Engineer: The target is SoxZ, a thiosulfate oxidation carrier complex protein from Campylobacterales: MKVKAKLKKGVVEVKVLAKSPMAGKEEAKLKKINVEFITHMTAKLNGTVVWEASTGPFLSKDPYFQFSFTGAKEGDTIDIDWVNNLGKTAKASKKIK

The starting nanobody, numbered sequentially along its chain, is: QVQLQESGGGLVQAGGSLRLSCAGSGRTFSLYEVAWFRQAPGKEREFVSSISSDGSLLVYRDSVKGRFTIARDNAANAVYLQMNSLKPEDTAVYYCAAYDSSTEEEYWGQGTQVTVSS

The predicted pose of the binder on its target:
């Protein structure tokens, strides 16, 4: 998972590149891979959720997420995590610049 | 069981527009993630666009951003793909797909042909 977080004029813009096949049953069959896709992603600032999304299999491989929030200062850390349909998780922390 | 019916395909000149519709029978689309995929002759099926069940997450393939718009109409029990500024490379069979997270079931339509002539 690759994360960028930039503070500009009081707003943090976050860009997340998640590594995931995003394959439902039909795509998995056609590509001869396992059914595997992210089901939920969460962003936290100091333990408080500032953004989240529920997702299904119908996204492109290695999906890209972009969102914004307020209330952070330069040097704060954003914590990103996701879980998939197989119980796999990924986490990343990024210092806001 | 959900059955999906695509409509709105056809032949159009480059630069033109089409609106594809995906209608579901038996249950409302307000409960499903819905997506459009396409497959051109000799190529792999590819993702085009999707809309989450609550409408809060819209996703587009990079090559269609700014030209295609996905929307859902819960009253009509339908999802639409508005395709503007069509190009010959958009020529494909377009498939609608729906995902029900509560049952983990996928549903696929039979496809509708879109042909963009130069």
């Amino acid at each position: 998972m690759k994360v960028k977080a930039k503070l500009k004029k009081g707003v943090v813009e976050v860009k997340v590149l998640a590594k995931s096949p995003m394959a439902g049953k039909e795509e998995a069959k056609l590509k001869k891979i396992n059914v595997e896709f992210i089901t939920h992603m969460t962003a936290k600032l100091n333990g408080t959720v500032v953004w989240e999304a529920s997702t299904g299999p119908f996204l492109s491989k290695d999906p890209y997420f972009q969102f914004s929030f307020t209330g952070a200062k330069e040097g704060d850390t954003i914590d990103i995590d996701w879980v998939n349909n197989l119980g796999k998780t990924a986490k990343a922390s990024k210092k806001i610049k | 069981q959900v059955q999906l019916q695509e409509s709105g395909g056809g032949l159009v000149q480059a630069g033109g527009s089409l609106r594809l519709s995906c209608a579901g029978s038996g249950r409302t689309f307000s409960l499903y993630e819905v997506a459009w995929f396409r497959q051109a002759p000799g190529k792999e099926r590819e993702f085009v666009s999707s809309i989450s069940s609550d409408g809060s997450l819209l996703v587009y393939r990079d090559s269609v951003k700014g030209r295609f718009t996905i929307a859902r109409d819960n009253a009509a029990n339908a999802v639409y793909l508005q395709m503007n500024s069509l190009k010959p490379e958009d020529t494909a069979v377009y498939y609608c797909a729906a995902y029900d997270s509560s049952t983990e079931e996928e549903y696929w339509g039979q496809g509708t042909q879109v042909t963009v002539s130069s």

Analyst: Every structure and binding effect here is a computational prediction, not a measurement.

Engineer: True or false: Glu104Lys with Glu106Thr changes predicted binding very little.

Analyst: False; predicted binding deteriorates. Both sit in the binder's CDR3, where Glu104's backbone hydrogen-bonds to target Lys25, and Glu106 to the backbone of Lys25 and Glu26. The mutant has no reliable pose. Removing two acids near a target lysine may hurt, but neither edit is isolated.

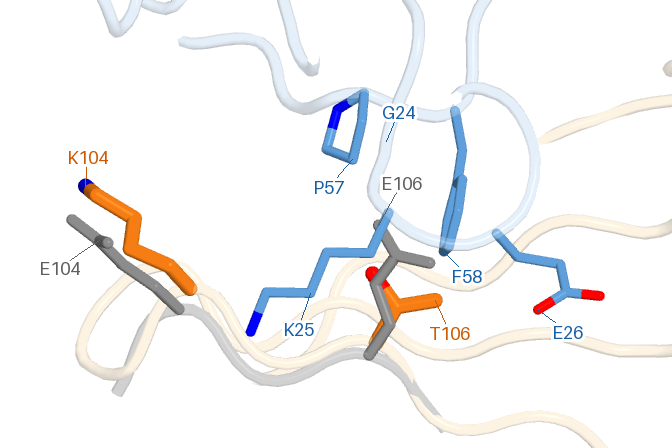
Glu104Lys and Glu106Thr overlaid on the earlier pose near target Lys25 and Glu26, with old side chains gray, new ones orange and the target blue. Here and below, any dashes link polar atoms that lie close in one sampled model; the text follows the consensus of the predictions, so the two can differ.

Engineer: Do Glu33Ala, Leu57Ile and Glu106Asp together reduce affinity?

Analyst: Yes, predicted affinity decreases. In CDR1, Glu33 hydrogen-bonds to the backbone of target Gly56 and Phe58, which alanine's side chain cannot do. Leu57 in CDR2 only grazes target Thr55, and Asp106 shortens the acid beside Lys25. With the mutant's placement uncertain, the cause stays open.

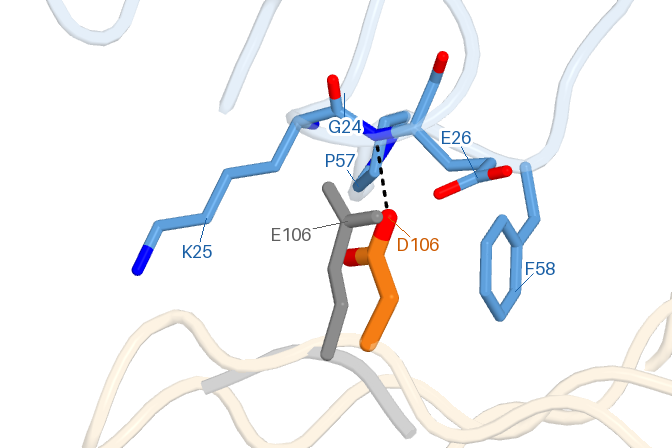
Glu106Asp near target Gly24, Lys25 and Glu26.

Engineer: Good or bad for binding: Val59Gln with Tyr99Ile?

Analyst: Bad, by prediction. The binder's Val59 in CDR2 rests on target Leu59, and Tyr99 in CDR3 covers target Phe37, Gly56, Pro57 and Phe58. No dependable pose emerges. Either the added polarity or the lost ring could weaken these nonpolar contacts.

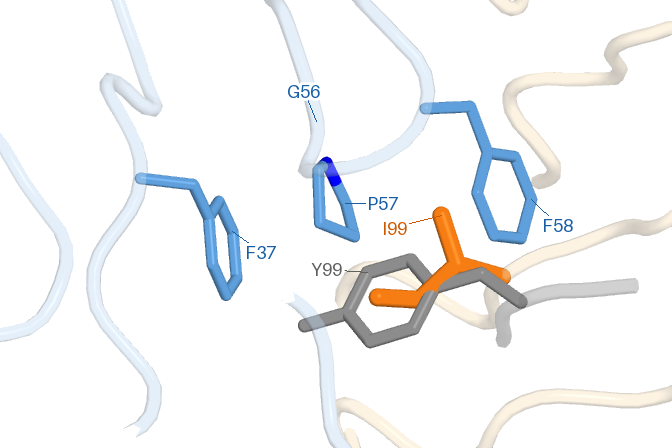
Tyr99Ile beside target Phe37, Gly56, Pro57 and Phe58.

Engineer: Does the Glu33Asp mutant retain, exceed or fall short of the running best's binding?

Analyst: It is predicted to exceed it and becomes the running best. The shorter acid loses its hydrogen bonds and only brushes target Gly56 and Phe58, while binder Arg45 loses its salt bridge to target Glu26. The contacts don't explain the gain.

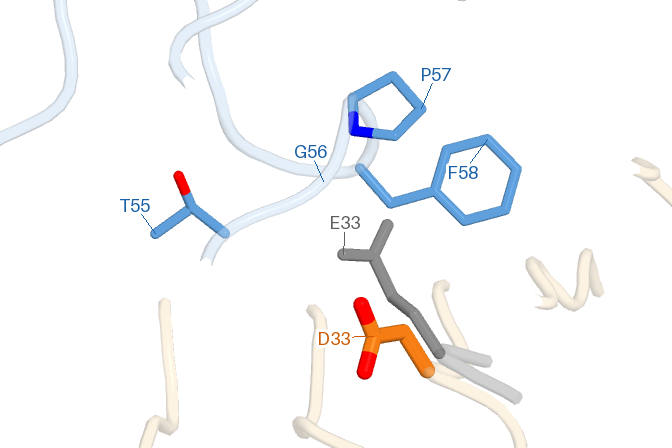
Glu33Asp beside target Gly56, Pro57 and Phe58.

Engineer: True or false: against that running best, Val59Ile with Glu106Gln makes little difference.

Analyst: False; predicted binding deteriorates sharply, with no trustworthy pose. Isoleucine adds bulk against target Leu59. Glutamine removes a charge that probably suits the backbone NH groups of target Lys25 and Glu26. Either could be responsible.

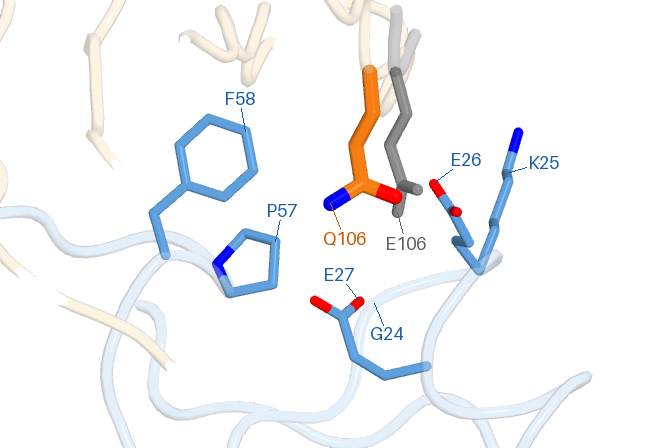
Glu106Gln near target Lys25, Glu26 and Glu27.

Engineer: Does Ala97Ile reduce affinity?

Analyst: Yes, predicted affinity falls steeply. Ala97, at the base of CDR3, lies against target Phe58, and the mutant cannot be placed reliably. A branched side chain probably takes up room that the ring needs.

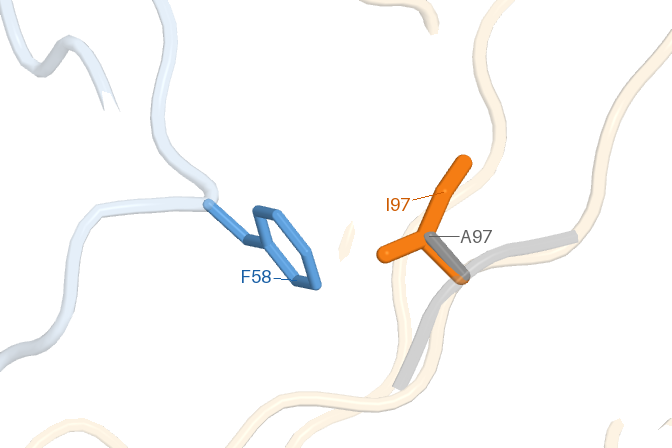
Ala97Ile overlaid on the earlier pose beside target Phe58.

Engineer: Good or bad: Asp33Trp, Leu57Trp and Tyr99Trp together?

Analyst: Good, as modelled, and all three carry forward. Trp33 trades light contact with target Gly56 and Phe58 for packing on Leu59. Where Leu57 meets only Phe65, Trp57 also reaches Ala53 and Thr55. Trp99 adds target Phe37 to tyrosine's current contacts with Gly56, Pro57 and Phe58. Binder Glu104 loses its backbone hydrogen bond, but the broad rings plausibly compensate by burying more nonpolar surface. Their separate contributions are unknown.

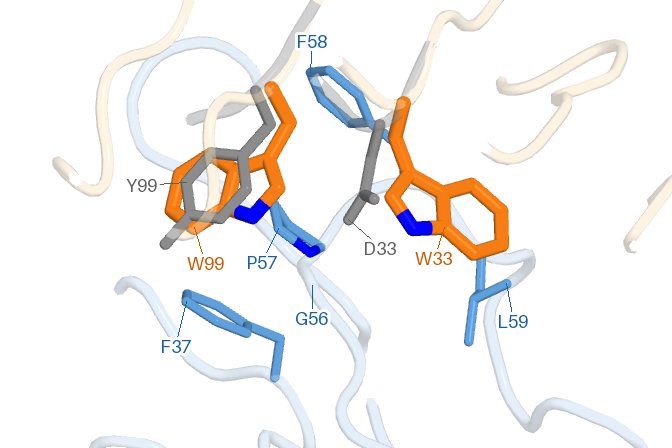
Tyr99Trp and Asp33Trp near target Phe37, Pro57, Phe58 and Leu59.

Engineer: Does Trp99Gly retain, exceed or fall short of the new running best's binding?

Analyst: It falls far short in the prediction and has no settled pose. Glycine removes the whole ring covering target Phe37 and Gly56 through Phe58, suggesting that this cover is central to the interface.

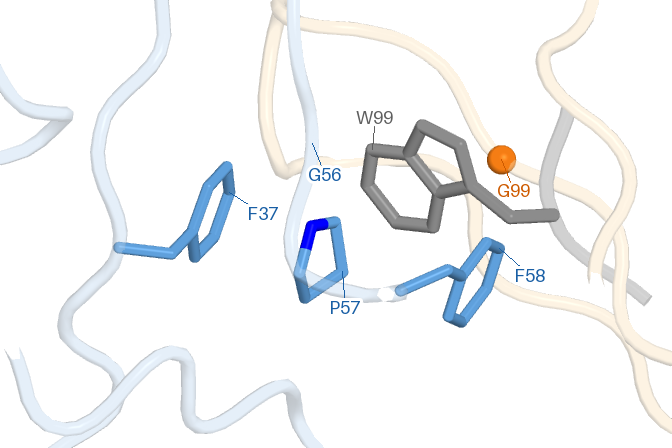
Trp99Gly beside target Phe37, Gly56, Pro57 and Phe58.

Engineer: True or false: Val34Leu with Ala97Gly changes binding very little.

Analyst: False; predicted binding improves, and this becomes the running best. In CDR1, Val34 has no steady target contact, whereas Leu34 grazes target Phe58. Gly97 touches that ring more lightly than alanine, and binder Glu106 no longer rests on it. In the framework, binder Phe37 gains packing on target Glu27, and Arg45 a salt bridge to it. The target may be settling differently, though neither edit alone can be credited.

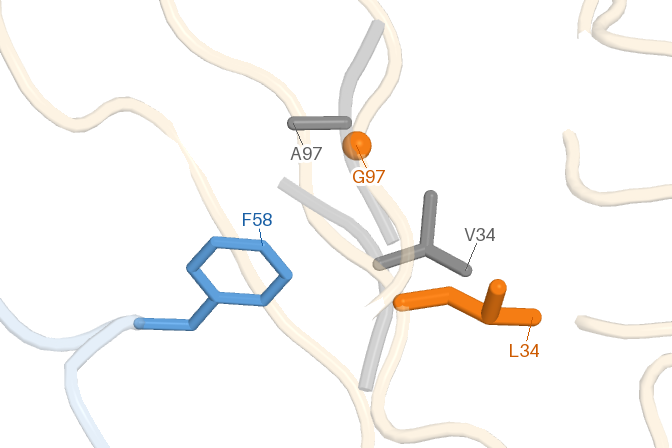
Ala97Gly and Val34Leu beside target Phe58.

Engineer: Do Leu34Ala and Gly97Asp reduce affinity?

Analyst: Yes, predicted affinity drops heavily, and the pose becomes uncertain. Both positions border target Phe58. Aspartate may bury a charge against its ring, while alanine may leave the binder's core underfilled.

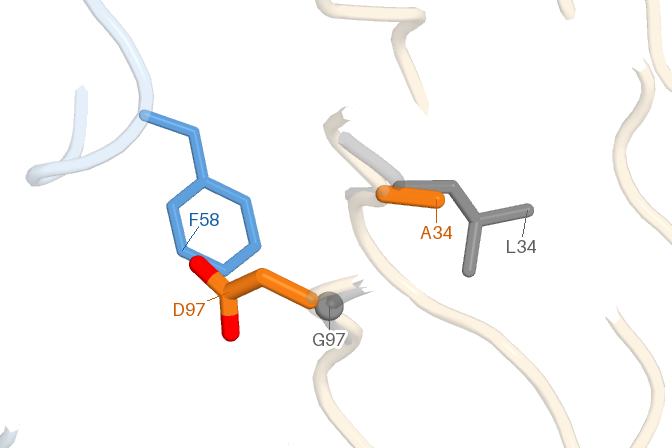
Gly97Asp and Leu34Ala overlaid on the earlier pose near target Phe58.

Engineer: Good or bad: Leu34Tyr with Ala35Asp?

Analyst: Very bad, by prediction, with no credible placement. The binder's Ala35 presses on target Phe58, so aspartate would bring charge into a nonpolar contact. Tyrosine might also be too bulky for Leu34's place.

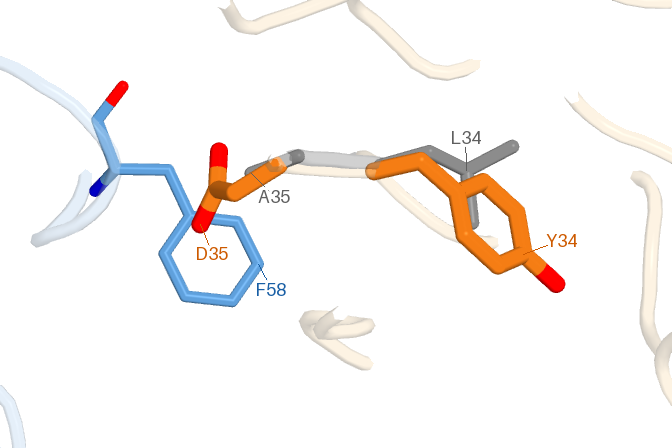
Ala35Asp and Leu34Tyr overlaid on the earlier pose near target Phe58.

Engineer: Does Ser50Thr with Glu106His retain, exceed or fall short of the running best's binding?

Analyst: Predicted binding falls well short, without a reliable pose. Ser50 in CDR2 touches target Phe58 and hydrogen-bonds to its backbone; threonine keeps the hydroxyl but adds a methyl that may crowd it. Histidine replaces the acid bonding to the backbone of target Lys25 and Glu26. The two effects can't be separated.

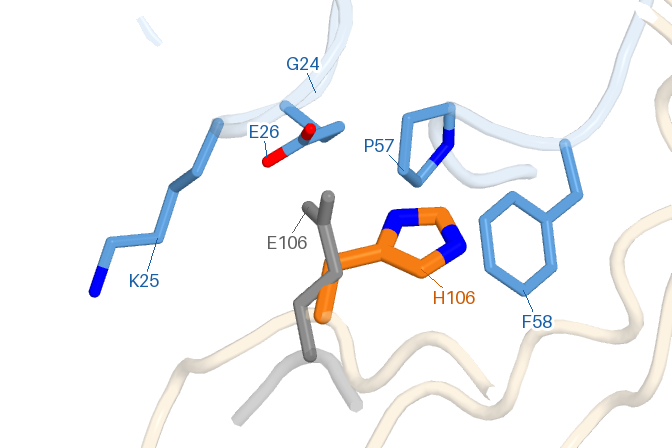
Glu106His overlaid on the earlier pose near target Gly24, Lys25 and Glu26.

Engineer: True or false: Glu104Tyr with Glu106Asp leaves binding about the same.

Analyst: False; computed binding improves, and both edits join the running best. Glu104 has no steady contact by now, whereas Tyr104 lies against target Phe37. Asp106 loses contact with Gly24 but keeps the backbone hydrogen bonds to Lys25 and Glu26, and binder Glu105 gains packing on Lys25. The new aromatic contact may help. Asp106 also appears in an earlier, weaker mutant, but is evidently tolerated here.

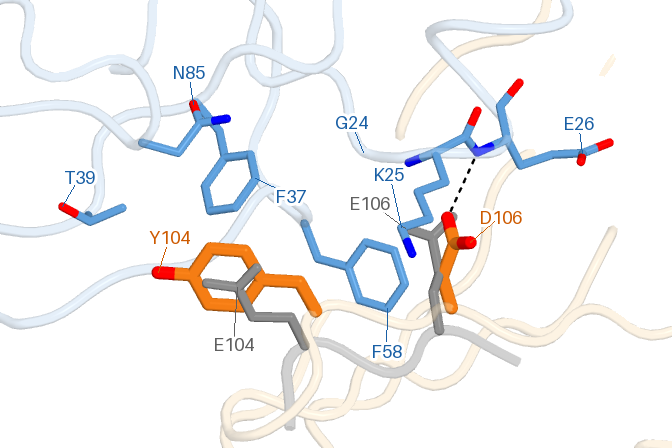
Glu106Asp and Glu104Tyr near target Lys25, Glu26 and Phe37.

Engineer: Does Ser50Asn reduce affinity?

Analyst: Yes, predicted affinity decreases greatly, and no firm pose remains. Asparagine can form hydrogen bonds too, but its larger amide probably fits poorly where serine meets the backbone of target Phe58.

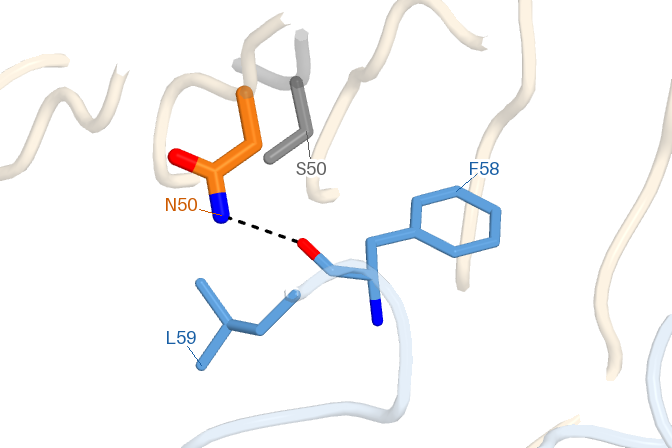
Ser50Asn beside target Phe58 and Leu59.

Engineer: Good or bad: Leu34Gly with Glu105Ser?

Analyst: Very bad, as computed, with the placement in doubt. Serine cannot keep Glu105's salt bridge to target Lys25, and glycine removes the side chain grazing Phe58, perhaps loosening CDR1. Either loss could matter.

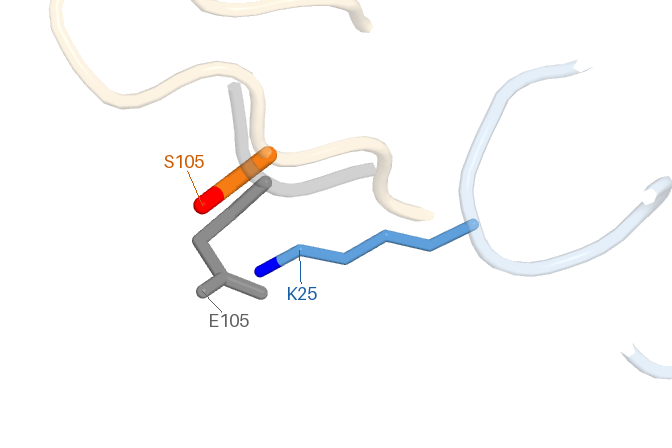
Glu105Ser beside target Lys25.

Engineer: Does Ser50Tyr with Tyr104Asn retain, exceed or fall short of the running best's binding?

Analyst: It is predicted to fall far short, with no convincing pose. Tyr50 likely crowds target Phe58, consistent with the other larger residues tried there, while Asn104 gives up the ring contacting target Phe37.

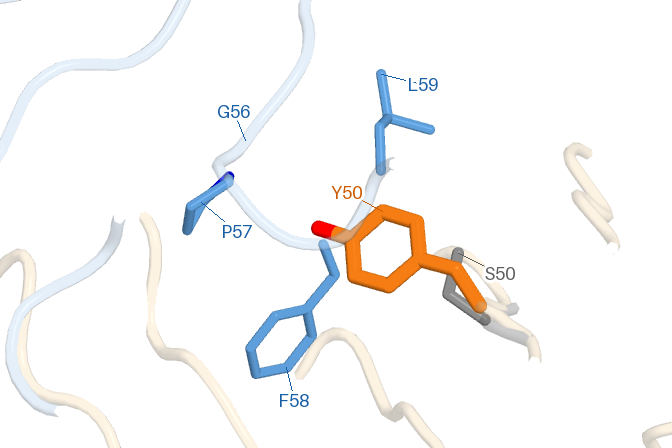
Ser50Tyr overlaid on the earlier pose near target Pro57, Phe58 and Leu59.

Engineer: Which design is best overall?

Analyst: The one carrying Glu33Trp, Val34Leu, Leu57Trp, Ala97Gly, Tyr99Trp, Glu104Tyr and Glu106Asp relative to the start. Its predicted binding is far better, though the modelled interface is only moderately certain.

Its sequence is: QVQLQESGGGLVQAGGSLRLSCAGSGRTFSLYWLAWFRQAPGKEREFVSSISSDGSWLVYRDSVKGRFTIARDNAANAVYLQMNSLKPEDTAVYYCGAWDSSTYEDYWGQGTQVTVSS

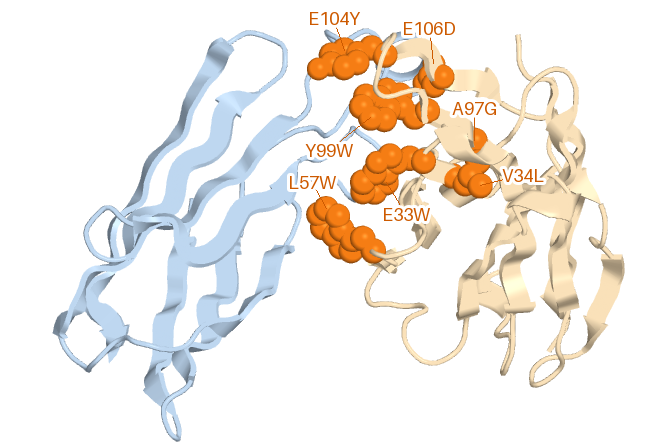
The whole final complex, with the target pale blue, the binder pale orange and side chains differing from the start as orange spheres.

Engineer: What does this target want from a binder?

Analyst: The predictions favor a close-fitting pocket for target Phe58. The binder lines it with Trp33 and the framework aromatics Phe37, Phe47 and Trp108, and keeps small residues nearby: Ala35, Gly97 and the hydrogen-bonding Ser50. Around it, they favor broad rings, with Trp99 over target Phe37 and Gly56 through Phe58, Tyr104 on target Phe37, and Trp57 across Ala53, Thr55 and Phe65. Medium aliphatic side chains suit binder positions 34 and 59.

At the target's charged helix, they favor Glu105 pairing with Lys25, an acid at 106 bonding to the backbone of Lys25 and Glu26, and Arg45 pairing with Glu27.

Single edits argue most directly against bulk at 97, asparagine at 50 and stripping the ring from 99. Combined edits also suggest avoiding charge at 35 or 97, very small or aromatic residues at 34, and loss of the acids at 105 and 106.